Side-chain choices in an antibody against an AMED_5909 family protein

A surface that mixes charged and nonpolar side chains poses an awkward chemical problem: a binder has to cover the greasy parts while compensating the polar groups for the water they lose. The site considered here, formed by helices and a connecting loop in an AMED_5909 family protein from Allokutzneria, is such a surface, and the binder is an antibody Fv. All structures and binding outcomes described here come from computation, and none has been measured.

The target sequence is: MRRRDGWAVAMRSRTLLEARETLLRLRPAPHARPSEWHTYHQQTVEVYAQVAEVDTDHRHEALYWVSHVRQKLADVEQRLPRQRR

The starting design is: VH: QVQLVESGGGVVRPGRSLRLSCAASGFTFSDNIMNWVRQAPGKGLEWVAYILHNSSVKYYRDSVKGRFTISRDDSKNTLYLQMNSLRTEDTAVYYCARIVFLESKRTGGIGMQLVWGLGTTVTVSS VL: DIVMTQSPLSLSVTPGEPASISCRSSQSLVSSSGNTYLDWYLQKPGHSPQLLIYLVSNRLSGVPDRFSGSGSGTEYTLKISRVEAEDVGVYYCMQDRHSPFTFGQGTKLEIK

Structure prediction before any mutation:
Amino acid sequence: MRRRDGWAVAMRSRTLLEARETLLRLRPAPHARPSEWHTYHQQTVEVYAQVAEVDTDHRHEALYWVSHVRQKLADVEQRLPRQRR
Amino acid sequence: QVQLVESGGGVVRPGRSLRLSCAASGFTFSDNIMNWVRQAPGKGLEWVAYILHNSSVKYYRDSVKGRFTISRDDSKNTLYLQMNSLRTEDTAVYYCARIVFLESKRTGGIGMQLVWGLGTTVTVSS
Amino acid sequence: DIVMTQSPLSLSVTPGEPASISCRSSQSLVSSSGNTYLDWYLQKPGHSPQLLIYLVSNRLSGVPDRFSGSGSGTEYTLKISRVEAEDVGVYYCMQDRHSPFTFGQGTKLEIK
Repeated sequence: MRRRDGWAVAMRSRTLLEARETLLRLRPAPHARPSEWHTYHQQTVEVYAQVAEVDTDHRHEALYWVSHVRQKLADVEQRLPRQRR
Repeated sequence: QVQLVESGGGVVRPGRSLRLSCAASGFTFSDNIMNWVRQAPGKGLEWVAYILHNSSVKYYRDSVKGRFTISRDDSKNTLYLQMNSLRTEDTAVYYCARIVFLESKRTGGIGMQLVWGLGTTVTVSS
Repeated sequence: DIVMTQSPLSLSVTPGEPASISCRSSQSLVSSSGNTYLDWYLQKPGHSPQLLIYLVSNRLSGVPDRFSGSGSGTEYTLKISRVEAEDVGVYYCMQDRHSPFTFGQGTKLEIK
């Protein structure tokens, strides 16, 4: 799946399950650069935030994943070079 | 350790505006979903609004929609509530609240804890 | 909006005796995943509300085991097995299954 197309699909997820399945396909390789992981986590947070509004049966779980992925995003941010202001 | 301190309350006439602030410390503010909850004098609790970590997703109770705006400034660790077109029924103590998620040991389900600030009083006098 | 109805609205209890507070929701608080989104808060005099119990029956860390919650569907109960002076305040049930989040009217607990 091309990454641009995959993120559009992920953002249109109607259920938590659909979102998780699509996000697994978009996951970077384990050895990917920190900047690729940063982008992945940043976009994943937005996907779960949107899912929380449409999949109300799983809203609490979606919001939990927003919070959890935010912690992973913060970890990656500590490893990014400070090249842009 | 966690502190939420509201300010900006006061006495205003109906139809006027007021901006509430909530200064946060003791946690990573930018990672947290934030809420406003209010309590009218001698009355129960009423949830008002929440805002997600990135400010792009906001939700309001119907009675304040279009009049109130929740916002955040993560660089200042501050949550805001802009209250326009105030009415006497908006009179209340306003609390800022952070969401903490709790996993049930028995079921694995995800519960939600509101962690409340000290409150600031808004009086809209007729 | 989901209406949360508490009973009684006021309780006067002799120290050491049990207390029971009921809460009824106008709709089921059970999700399709089987979780039930009913919480209990205590607001002590002059203080902000604080969580006691989440997901019907889970005590928050630090809450004494004399507090217990039960219920299902639309009917829920908070019990205090032996009321102590520090338990004075207003108890609220809260639901966060449906938007907007809503609270019961509160139950004021007093010591005789």

Residues are numbered sequentially along each chain, not by an antibody convention. Each candidate is made from, and compared with, the best design so far, called the parent.

The first candidate carries heavy-chain N54D, in CDR-H2. The starting design cannot be placed reliably on the target, so the asparagine has no assignable partners. Predicted binding is reduced. The candidate's placement is also uncertain, which leaves no structural explanation, and the starting design remains the parent.

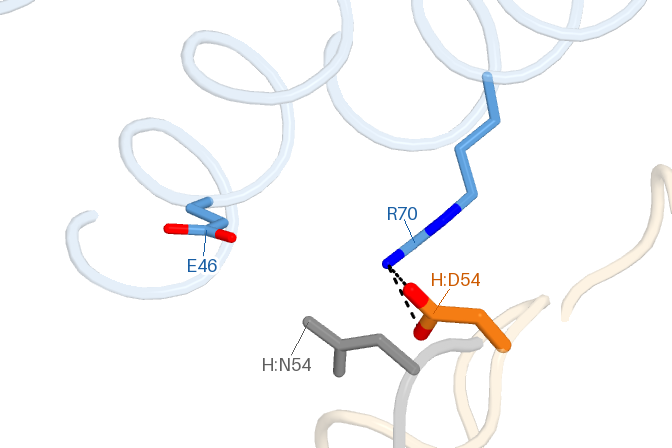
Heavy-chain N54D is shown with the old side chain in gray, the new one in orange, and target Glu46 and Arg70 in blue. These views use one predicted model apiece and draw its polar contacts as dashes; a bond that most other predictions lack is treated as absent in the text.

Light-chain S31N alters a CDR-L1 serine whose contacts are likewise unknown. Predicted binding is greatly improved, and this candidate becomes the parent. The complex now has a defined arrangement, in which the asparagine rests against target Asp57 and hydrogen-bonds to its backbone. The amide reaches farther than a hydroxyl and may thereby anchor the antibody to the target's loop.

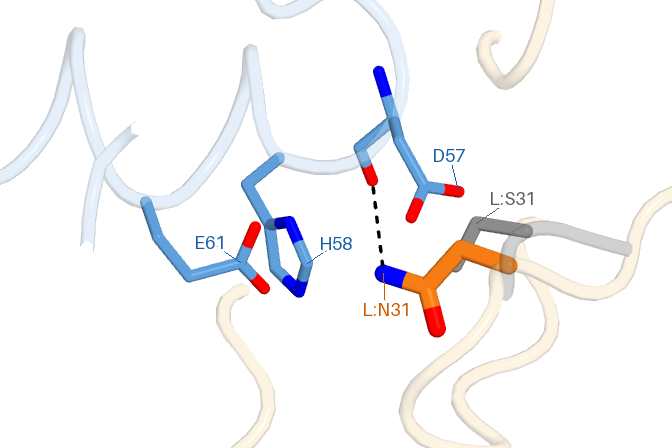
Light-chain S31N is shown with target Asp57, His58 and Glu61.

In CDR-H1, heavy-chain S30K replaces a serine whose backbone hydrogen-bonds to target Arg70. The swap leaves predicted binding essentially unchanged and is not kept. The backbone bond survives, although the lysine brings a positive charge close to that arginine, while heavy-chain His53 trades a hydrogen bond to target Ser67 for contact with target Val45. The tolerance probably reflects an interaction made through the main chain.

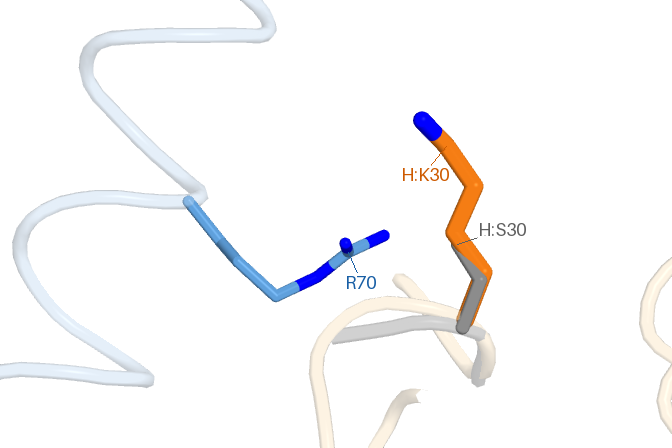
Heavy-chain S30K is shown with target Arg70.

Light-chain Ser32, in CDR-L1, hydrogen-bonds to target Asp57 through both backbone and side chain. With the swap S32I, predicted binding is reduced, so the serine stays. Isoleucine loses these bonds and only grazes target Glu61, and the heavy chain gives up hydrogen bonds to target Ser67 and Arg70. A small polar residue here seems to help position the whole antibody.

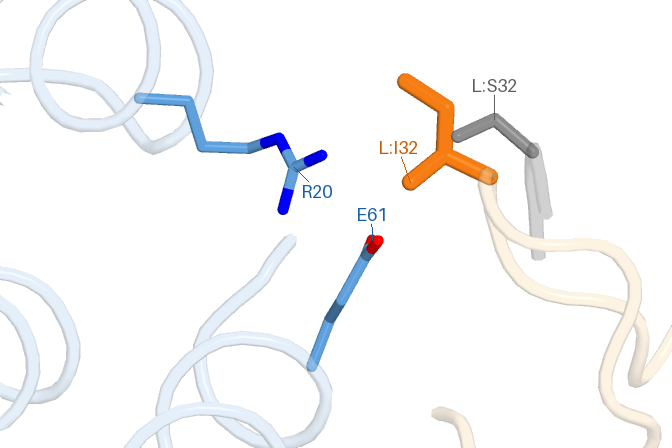
Light-chain S32I is shown with target Arg20 and Glu61, with the parent superimposed on the candidate's pose.

Heavy-chain D31A removes a CDR-H1 aspartate that forms a salt bridge with target Arg70. Predicted binding is improved, and the swap is carried forward. Alanine lies against target Arg70 and Gln71, and its backbone hydrogen-bonds to target Ser67. Heavy-chain Thr28 also engages target Gln71, and the backbone of light-chain Arg97 bonds to target Arg59, although some contacts elsewhere lapse. The small side chain probably lets CDR-H1 settle against the helix, a fit that appears to be worth more than the salt bridge.

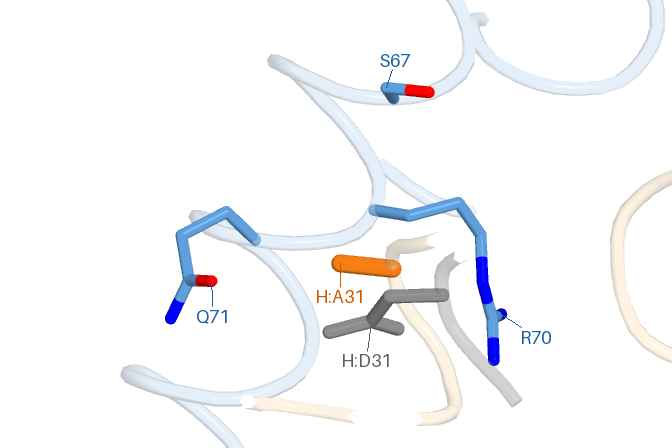
Heavy-chain D31A is shown with target Ser67, Arg70 and Gln71.

Heavy-chain S30W returns to the serine that holds target Arg70 through its backbone. Here predicted binding is reduced, and the parent stands. Tryptophan keeps that bond and spreads over target Arg70, Leu73 and Ala74, so the contacts do not explain the loss. Accommodating so large a ring may carry a cost that flexible lysine avoids.

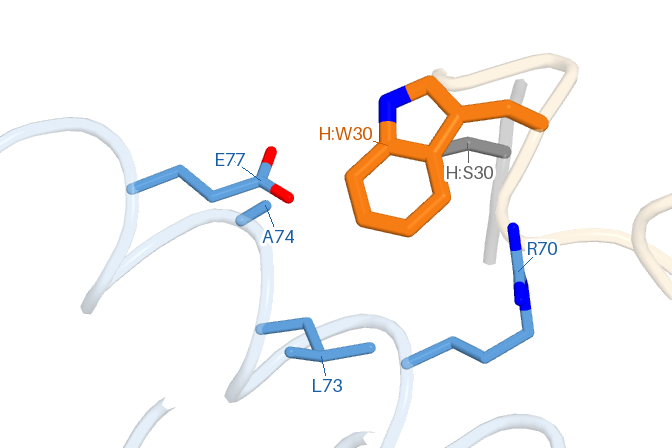
Heavy-chain S30W is shown with target Arg70, Leu73, Ala74 and Glu77.

The swap A31L enlarges the heavy-chain alanine that touches target Arg70 and Gln71 and bonds through its backbone to target Ser67. Predicted binding is reduced, and alanine is retained. Leucine still meets target Arg70 and Gln71, but the backbone bond disappears and heavy-chain Thr28 loses its hold on target Gln71. Since alanine outperforms both aspartate and leucine, small size is its likeliest advantage.

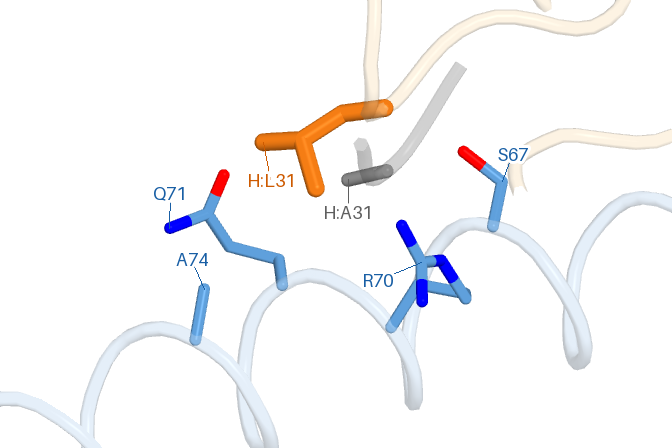
Heavy-chain A31L is shown with target Ser67, Arg70, Gln71 and Ala74.

In CDR-L3, light-chain D96N neutralizes an aspartate that lies against target His60 and hydrogen-bonds to it through backbone and side chain. Predicted binding is about the same, so the parent is kept. Asparagine preserves the packing and the backbone bond but not the side-chain bond, while the backbone of heavy-chain Ile110 gains a bond to the same histidine. The negative charge appears dispensable, perhaps because these changes offset each other.

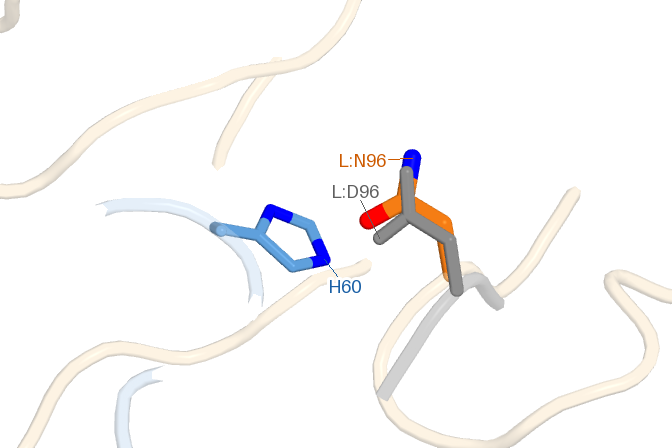
Light-chain D96N is shown with target His60.

Heavy-chain Ile33, in CDR-H1, makes a nonpolar contact with target Leu63. The swap I33W reduces predicted binding and is dropped. Tryptophan touches the same leucine, and new hydrogen bonds appear elsewhere, but light-chain Arg97 loses its backbone bond to target Arg59. The contacts give no clear cause, though the indole may add bulk without finding additional surface to cover.

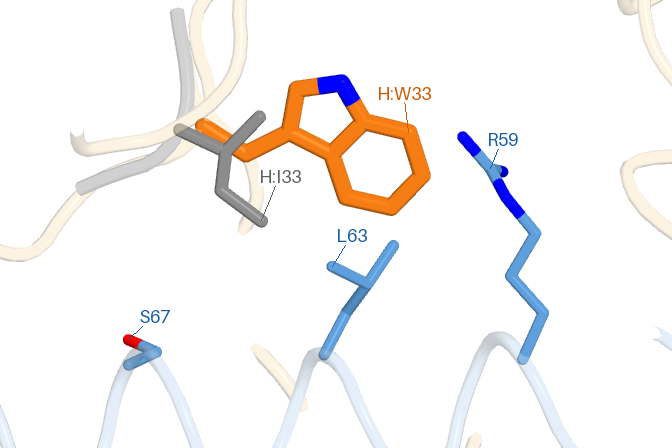
Heavy-chain I33W is shown with target Arg59, Leu63 and Ser67.

Heavy-chain S56K changes a CDR-H2 serine that has no persistent contact with the target. Predicted binding is effectively unchanged, and serine stays. The lysine finds no lasting partner either, presumably leaving its charge in solvent.

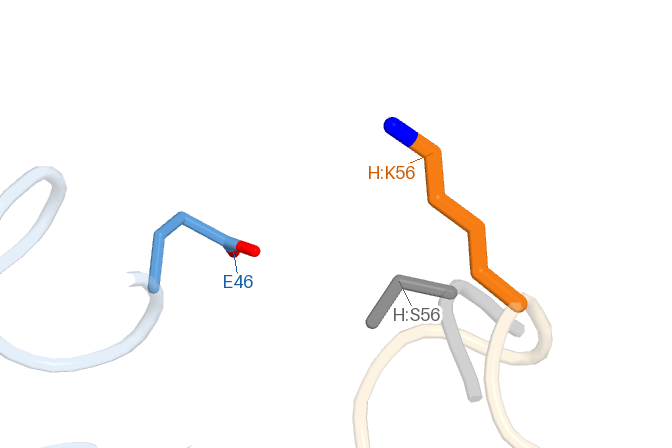
Heavy-chain S56K is shown with target Glu46.

Another candidate, heavy-chain I33F, replaces the isoleucine that meets target Leu63. There is no appreciable change in predicted binding, and the swap is not adopted. Phenylalanine reaches target Val66 and Ser67 as well as Leu63, while light-chain Arg97 again loses its backbone bond to target Arg59. Broader packing may compensate here in a way that it does not with the larger tryptophan.

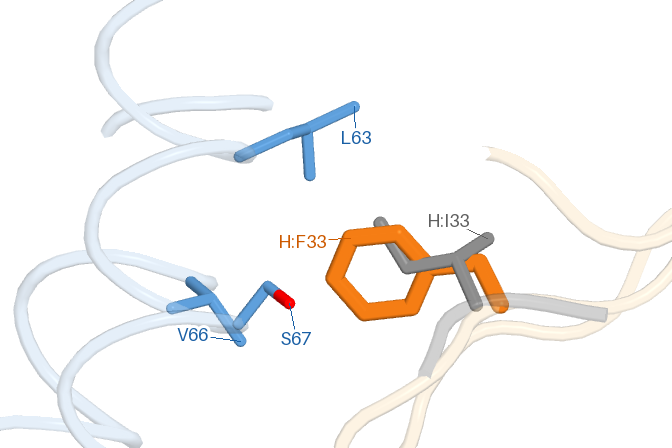
Heavy-chain I33F is shown with target Leu63, Val66 and Ser67.

In CDR-H3, heavy-chain F101R exchanges a phenylalanine that lies across target Leu63, Tyr64 and Ser67. Predicted binding is sharply reduced, and phenylalanine is retained. Of those partners, arginine keeps only Tyr64, and heavy-chain Ile110 comes away from target His60. A flexible, charged side chain is probably a poor substitute for a flat ring on this largely nonpolar patch.

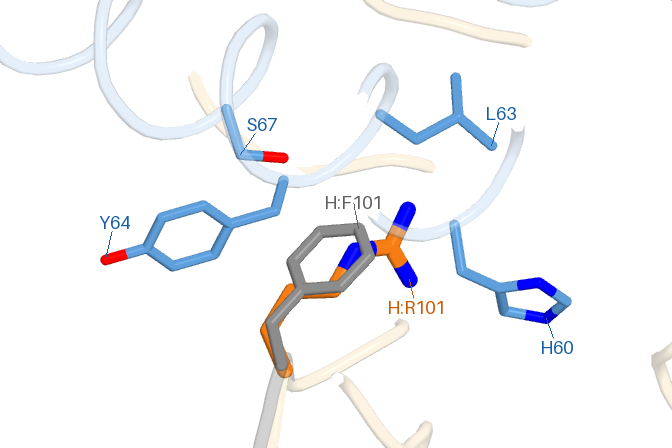
Heavy-chain F101R is shown with target His60, Leu63, Tyr64 and Ser67.

Light-chain S99R replaces a CDR-L3 serine that only brushes target Arg59. This candidate shows improved predicted binding and becomes the parent. The arginine forms a salt bridge with target Glu53 and lies along target Arg59 despite their like charges. Heavy-chain Leu52 gains contact with target Val66 and light-chain Arg97 bonds to the backbone of target Thr56, while light-chain Ser33 loses a bond to target His58. Reaching the glutamate plausibly outweighs the repulsion between the arginines.

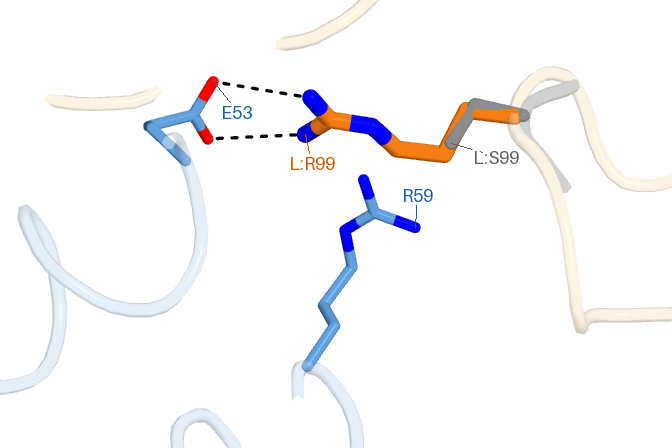
Light-chain S99R is shown with target Glu53 and Arg59.

Heavy-chain F101V puts valine in place of the ring that covers target Leu63, Tyr64 and Ser67. Predicted binding is greatly reduced, and the parent stands. Valine reaches only target Tyr64. Heavy-chain Met112 now touches target Leu63, but heavy-chain Thr28 and Leu52 lose target Gln71 and Val66, respectively. Taken with the arginine result, this suggests that the position needs the size and shape of the ring as well as its nonpolar character.

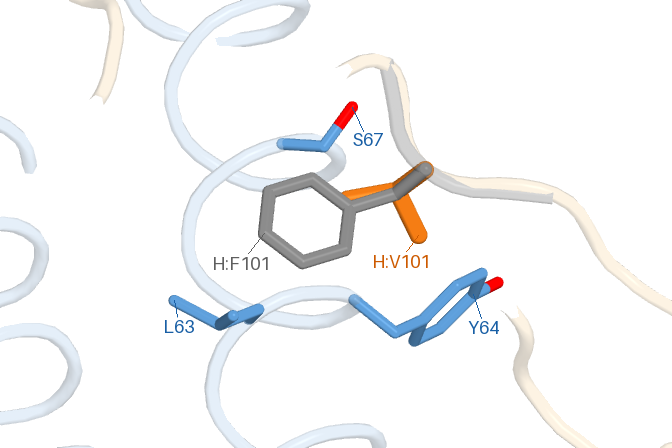
Heavy-chain F101V is shown with target Leu63, Tyr64 and Ser67, with the parent superimposed on the candidate's pose.

Light-chain R97T shortens a CDR-L3 arginine that forms a salt bridge with target Asp57, hydrogen-bonds to the backbone of target Thr56, and bonds through its own backbone to target Arg59. Predicted binding is reduced, so arginine stays. Threonine makes only glancing contact with target Arg59. Light-chain Asp96 picks up a salt bridge and a backbone bond to that residue, but these apparently cannot replace the long side chain's hold on the loop.

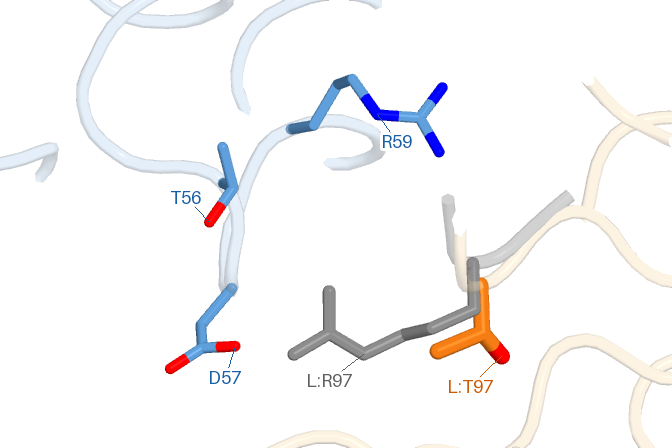
Light-chain R97T is shown with target Thr56, Asp57 and Arg59.

The best design overall combines light-chain S31N, heavy-chain D31A and light-chain S99R. Its interface is modelled with confidence, and its predicted binding is greatly improved over the start.

Its sequence is: VH: QVQLVESGGGVVRPGRSLRLSCAASGFTFSANIMNWVRQAPGKGLEWVAYILHNSSVKYYRDSVKGRFTISRDDSKNTLYLQMNSLRTEDTAVYYCARIVFLESKRTGGIGMQLVWGLGTTVTVSS VL: DIVMTQSPLSLSVTPGEPASISCRSSQSLVNSSGNTYLDWYLQKPGHSPQLLIYLVSNRLSGVPDRFSGSGSGTEYTLKISRVEAEDVGVYYCMQDRHRPFTFGQGTKLEIK

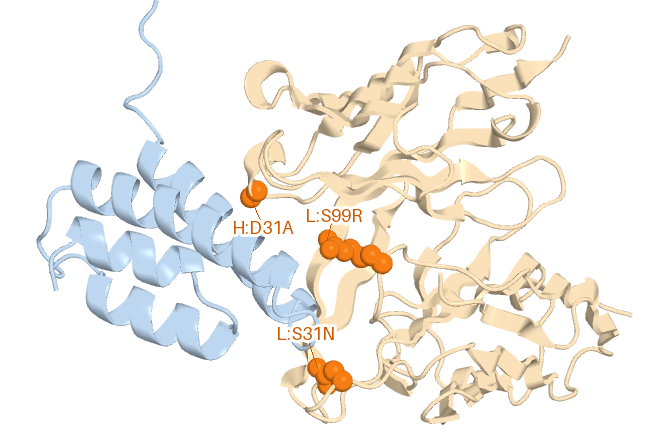
The whole final complex is shown with the target in pale blue, the binder in pale orange, and the side chains that differ from the start as orange spheres.

Around the target's loop, the predictions favor polar side chains of suitable reach: light-chain Asn31 and Ser32 to hydrogen-bond with target Asp57, light-chain Arg97 to pair with its charge, and light-chain Arg99 to reach target Glu53 on the adjoining helix. Against target His60, light-chain position 96 accepts aspartate or asparagine. On the helical face, they favor the aromatic ring of heavy-chain Phe101 over target Leu63, Tyr64 and Ser67, isoleucine or phenylalanine at heavy-chain position 33, and a small residue such as alanine at heavy-chain position 31, beside target Arg70 and Gln71.

The predictions disfavor replacing heavy-chain Phe101 with a charged or smaller residue, giving up the polar bonds to target Asp57, and placing tryptophan at heavy-chain position 30 or 33, leucine at heavy-chain position 31, or aspartate at heavy-chain position 54, the last tried only in the starting design. Lysine at heavy-chain position 30 or 56 brings no gain. In these models, the target rewards close fit and well-placed polar partners more than added bulk or charge alone.